Designing a minibinder against a BrnT family toxin

The target is a bacterial BrnT family toxin: MNLIYNGFEWDKGNTDKSFLKHGVSCEEAEQIFGLDPFIFEDSKHSTLQEKRFIALGETISAKLLFIAFTLRKNLLRIISARPMSQKERTWHENQRKKESF

The starting binder is: QEEEEEKQRKKLEKMMKELRKPTRKEQAKLRRALKKGDKKAIKKAEKALKAFAKGWFKLQRALQ

The two are predicted to dock like this:
Amino acid sequence: MNLIYNGFEWDKGNTDKSFLKHGVSCEEAEQIFGLDPFIFEDSKHSTLQEKRFIALGETISAKLLFIAFTLRKNLLRIISARPMSQKERTWHENQRKKESF
Amino acid sequence: QEEEEEKQRKKLEKMMKELRKPTRKEQAKLRRALKKGDKKAIKKAEKALKAFAKGWFKLQRALQ
């Protein structure tokens, strides 16, 4: 899925959240969006007013992240960023093998 | 106006497709280098991935 956005939205509500909770910095979280992550809609958390998305991707240092985010007026707002679970890492590896095919 | 935006979107999508394969190759190189503990190869792959990330962000910005 290709999304159109003009940068990231950071404010008091999300700047330190993922670092304090999961040890993922804002810089690390942004990196995966520059390296073609797998993106899909999170229908469980999406509403008619605001769609929620999930990105699974790698940082420059190959750290594997799960990121929940939304789009607000062409800005990407990260809601939470954490390391992938084992199930998510397995899924991600399998998708990378399918791309090579 | 709307037709011109659609042409630009299609051009961006094509450029992103062309960038995907080299990006994935470099990510695979990094993963292999990490498994071997090859510090020089790790540094080289990370430098290349920084450059690829800049390219991806440039393409994303061109849609604006």

All structures and outcomes here are a model's predictions, plausible but never checked by experiment.

Does asparagine in place of the binder's Leu30 compromise recognition of the target? Yes, predicted recognition is severely compromised. Leu30 rests against the target's Ser61 and Ala62, and the mutant has no reliable placement. A polar amide is probably a poor substitute for this hydrophobic contact.

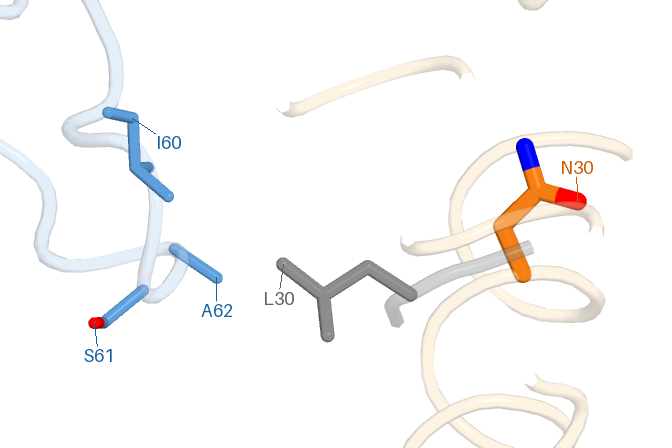
Asparagine (orange) in place of Leu30 (gray), overlaid on the earlier pose near target Ile60, Ser61 and Ala62 (blue). Each close-up shows one of several predicted models, with close polar atoms joined by dashes; the text goes by what most predictions agree on, which may be fewer bonds.

Is a mutant with phenylalanine in place of Glu13, lysine in place of Arg32 and arginine in place of Trp56 worse at binding than the starting design? Yes, far worse by prediction, with no dependable pose. Trp56 covers target Gly34 and Asp36, Glu13 grazes target Asn2, and Arg32 has no lasting contact. We cannot tell which mutation is responsible.

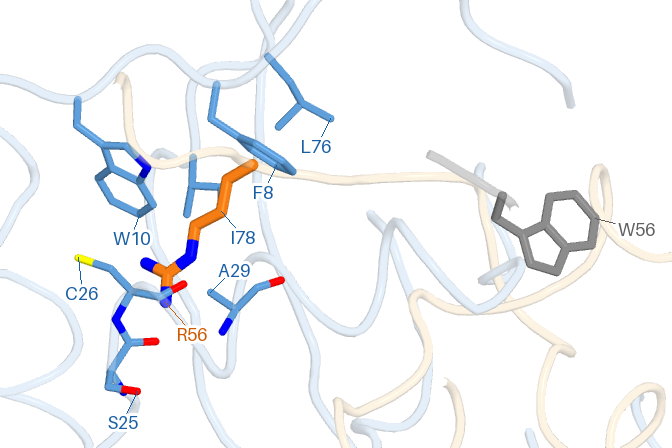
Arginine in place of Trp56, overlaid on the earlier pose, with target Phe8, Trp10 and Cys26.

Gain, loss or no change from glutamate in place of Arg24 and lysine in place of Arg31? A large predicted loss, leaving the placement uncertain. Arg24 hydrogen-bonds to the target backbone at Leu35 and Asp36 and forms salt bridges with Asp36 and Glu99, while Arg31 pairs with target Glu58. Glutamate would plausibly be repelled by these acids, though the lysine may contribute.

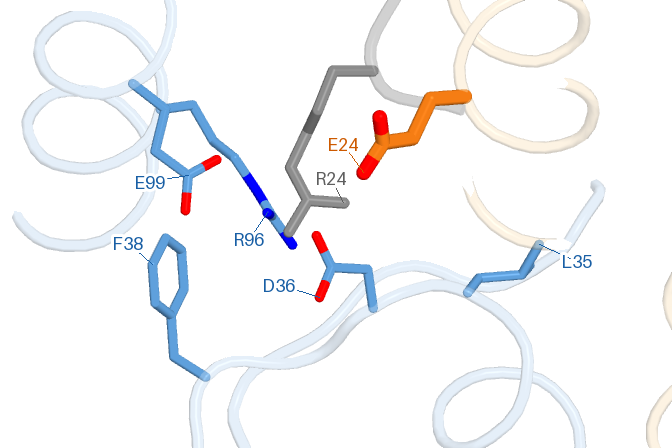
Glutamate in place of Arg24, with target Leu35, Asp36, Arg96 and Glu99.

Is binding better with lysine in place of Arg20, tyrosine in place of Arg31 and isoleucine in place of Leu34? No, it is predicted to be much worse, and no pose is trustworthy. Leu34 only brushes the target, but Arg20 and Arg31 pair with its Asp36 and Glu58. Disturbing both salt bridges may be too costly.

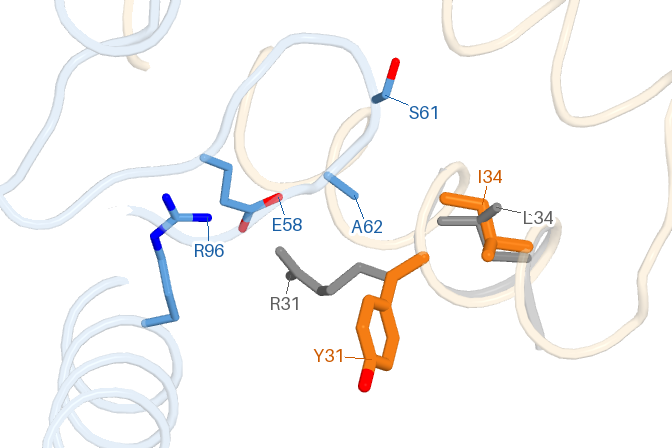
Tyrosine in place of Arg31 and isoleucine in place of Leu34, overlaid near target Glu58, Ser61 and Ala62.

Do phenylalanine in place of Glu13, glutamine in place of Glu46 and threonine in place of Trp56 compromise recognition? Yes, badly: the model cannot settle on a pose. Glu46 touches target Ile60 and hydrogen-bonds to Ser61. Removing its charge might matter, as might threonine's shorter reach toward target Gly34 and Asp36.

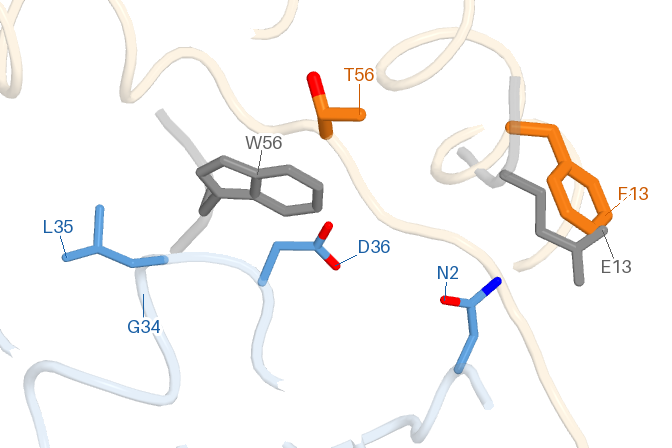
Threonine in place of Trp56 and phenylalanine in place of Glu13, overlaid near target Asn2, Gly34 and Asp36.

Is binding worse with glutamine in place of Met16 and tryptophans in place of Leu49 and Lys50? Yes, far worse in the model, with no clear placement. Met16 makes no regular contact, Leu49 skims target Leu35 and Ile60, and Lys50 leans on Ile60. Two bulky rings may overcrowd this patch.

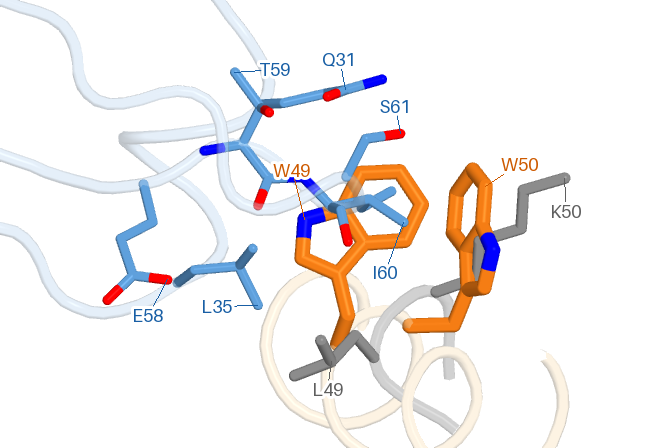
Tryptophans in place of Leu49 and Lys50, overlaid near target Leu35 and Ile60.

Gain, loss or no change from tyrosine in place of Arg20, leucine in place of Ala53 and asparagine in place of Leu63? A large computed loss, without a credible pose. Tyrosine cannot keep the salt bridge to target Asp36, and leucine may not fit where little Ala53 meets target Gly34 and Leu35. Leu63 only grazes target Ile4.

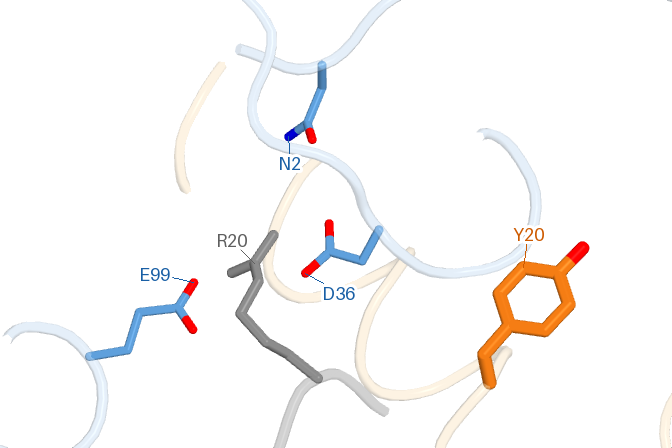
Tyrosine in place of Arg20, overlaid near target Asp36 and Glu99.

Is binding better with phenylalanine in place of Glu13, isoleucine in place of Leu34 and glutamine in place of Lys50? Better, yes, by prediction. Where Glu13 hardly reached target Asn2, Phe13 lies against Asn2 and Ile4. Ile34 remains marginal, Gln50 keeps the contact with target Ile60, and the binder's Gln60 gains a hydrogen bond to the target's Tyr5 backbone. The ring's added surface may help, but it is not tested alone and also appeared in losing mutants. All three mutations carry forward.

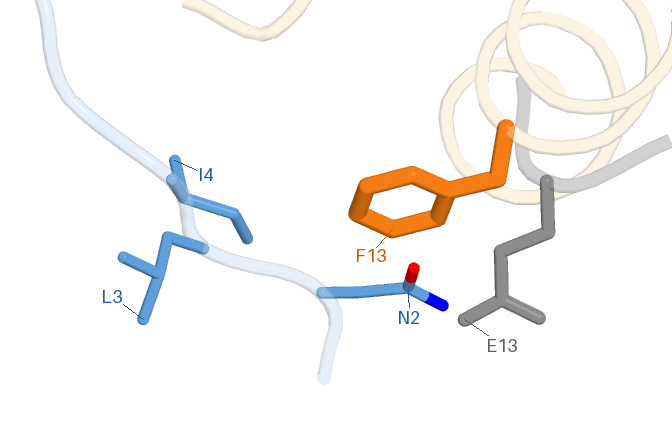
Phenylalanine in place of Glu13, with target Asn2, Leu3 and Ile4.

Does lysine in place of Arg20 compromise recognition? Yes, predicted recognition falls below that of the best design so far. Lysine still touches target Asp36, but the salt bridge moves from Asp36 to Glu99. Charge alone seems insufficient, perhaps because arginine's broad guanidinium group engages Asp36 better.

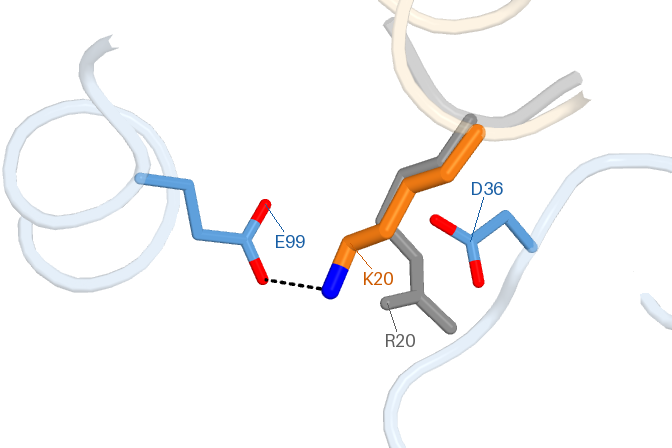
Lysine in place of Arg20, with target Asp36 and Glu99.

Is a mutant with asparagine in place of Leu30 and alanine in place of Gln64 worse at binding? Yes, it is expected to be far worse, and its placement is unresolved. Alanine cannot make Gln64's hydrogen bond to target Asn6, but replacing Leu30, beside target Ser61 and Ala62, was damaging alone and may explain this too.

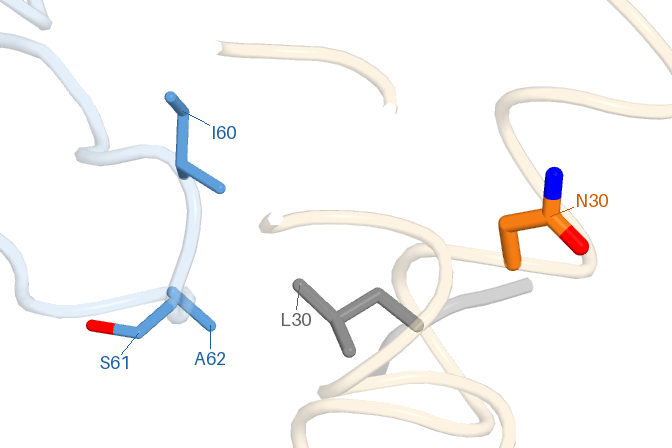
Asparagine in place of Leu30, overlaid near target Ile60, Ser61 and Ala62.

Gain, loss or no change from asparagine in place of Gln64? A predicted gain. This terminal residue stays against target Asn6, trading its hydrogen bond there for bonds to the target's Tyr5 backbone and Asn74. The shorter amide apparently suits these polar partners, and the mutation is kept.

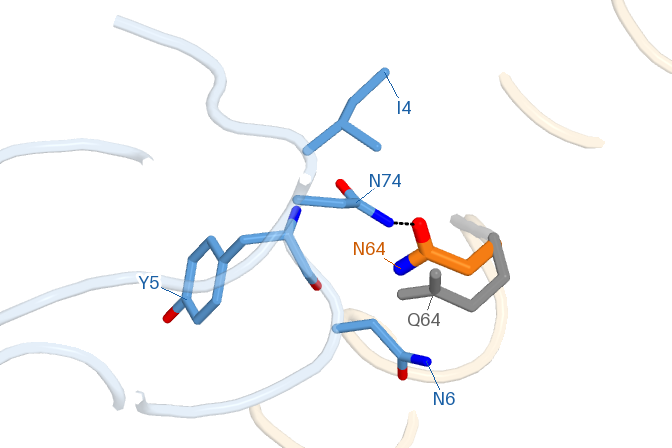
Asparagine in place of Gln64, with target Tyr5, Asn6 and Asn74.

Is binding better with lysine in place of Phe57? No, it is modelled as far worse. Phe57, on the second helix, nestles against target Phe8, Phe33 and Gly34. Lysine instead pairs with target Glu27 in a shifted pose, and the binder's Phe13, Leu49 and Ala53 lose contacts with target Ile4, Leu35 and Gly34, respectively. The aromatic ring appears to anchor the binder.

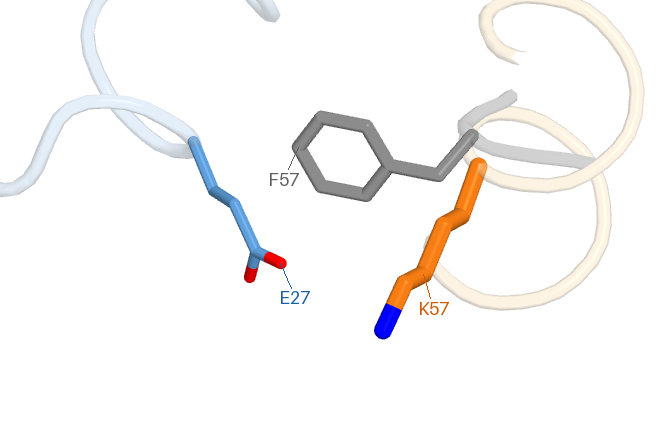
Lysine in place of Phe57, with target Glu27 and the old binder overlaid on the new pose.

Do valine in place of Gln50 and arginine in place of Trp56 compromise recognition? No, predicted recognition improves. Val50 keeps a nonpolar contact with target Ile60. Arg56 gives up tryptophan's hydrogen bond to the target's Phe33 backbone, stays on Gly34 and forms a salt bridge with Asp36, while the binder's Arg24 loses its own bridge to that acid. Either mutation could help, and Arg56's earlier poor showing suggests that context matters. Both carry forward.

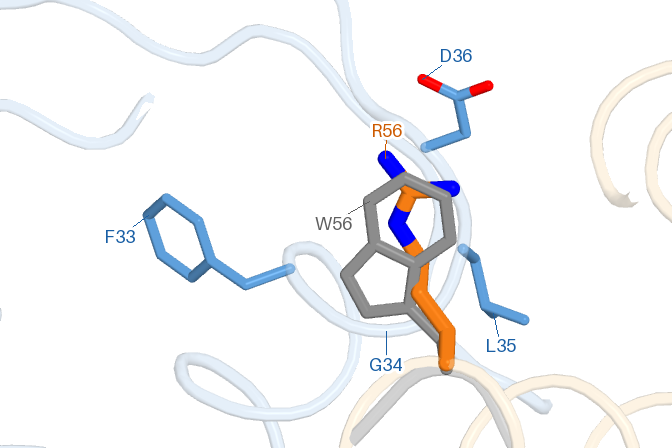
Arginine in place of Trp56, with target Phe33, Gly34 and Asp36.

Is binding worse with glutamate in place of Arg31, valine in place of Glu46 and tyrosine in place of Phe52? Yes, far worse by prediction, with no convincing pose. Glu46 touches target Ile60, and Phe52 skims target Gly34. Reversing Arg31's charge could turn its attraction to target Glu58 into repulsion, despite the positive target Arg96 nearby, but the effects cannot be separated.

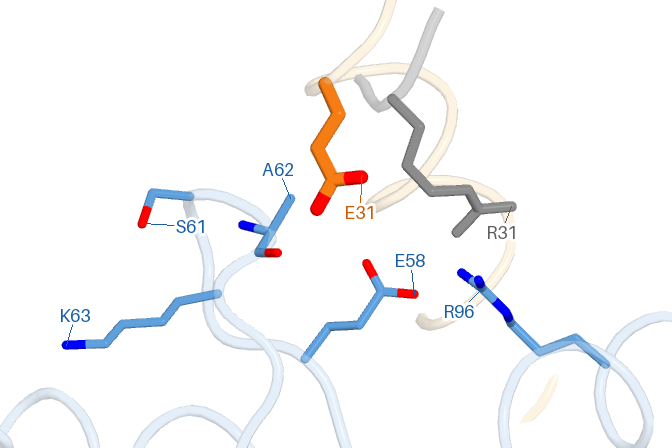
Glutamate in place of Arg31, overlaid near target Glu58 and Arg96.

Gain, loss or no change from histidine in place of Gln27? Essentially no predicted change. Gln27 scarcely reaches target Leu35 and Glu58, whereas histidine presses against both and hydrogen-bonds to the target's Thr59 backbone. These added contacts do not explain the flat result, and Gln27 stays.

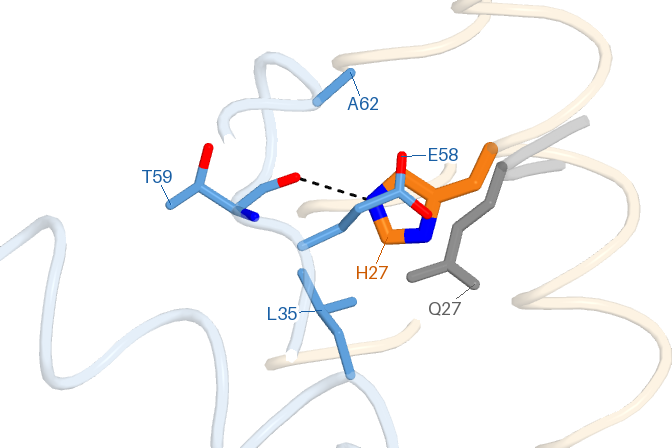
Histidine in place of Gln27, with target Leu35, Glu58 and Thr59.

Is binding better with leucine in place of Arg20 and lysine in place of Arg61? No, it is predicted to be worse. Leucine touches target Asp36 and Phe101 but forfeits the salt bridges to Asp36 and Glu99, the likelier cause, since either residue at binder position 61 only brushes target Asn6.

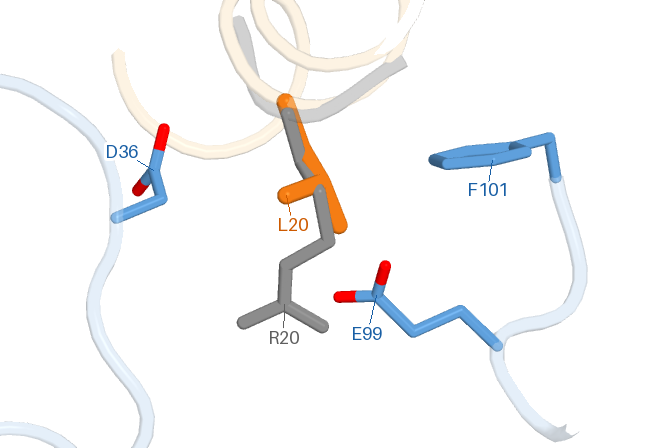
Leucine in place of Arg20, with target Asp36, Glu99 and Phe101.

The best design overall, predicted to bind far better than the start, carries Phe13, Ile34, Val50, Arg56 and Asn64: QEEEEEKQRKKLFKMMKELRKPTRKEQAKLRRAIKKGDKKAIKKAEKALVAFAKGRFKLQRALN

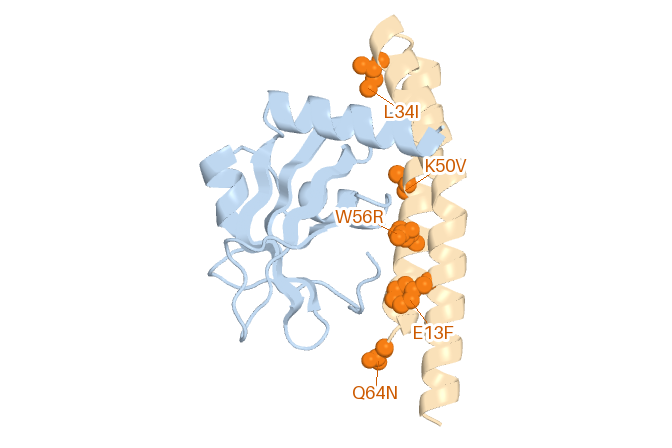
The final complex, with the target pale blue, the binder pale orange and the mutated side chains as orange spheres.

So what does this target want? The predictions favor an aromatic ring at binder position 57 against target Phe8 and Phe33, leucine at 30 against Ser61 and Ala62, and arginine at 20 facing Asp36 and Glu99. On less direct evidence, they favor arginines at 24, 31 and 56 for the target's Glu99, Glu58 and Asp36, phenylalanine at 13 near the target's N-terminus, and modest nonpolar side chains at 49, 50 and 53 over its Gly34, Leu35 and Ile60. Asparagine suits position 64 beside target Asn6, although its hydrogen bonds do not persist in the final model. The predictions argue against polar replacements at 30 and 57, against exchanging Arg20 even for lysine, and, more tentatively, against acids at 24 and 31 or extra bulk at 49, 50 and 53.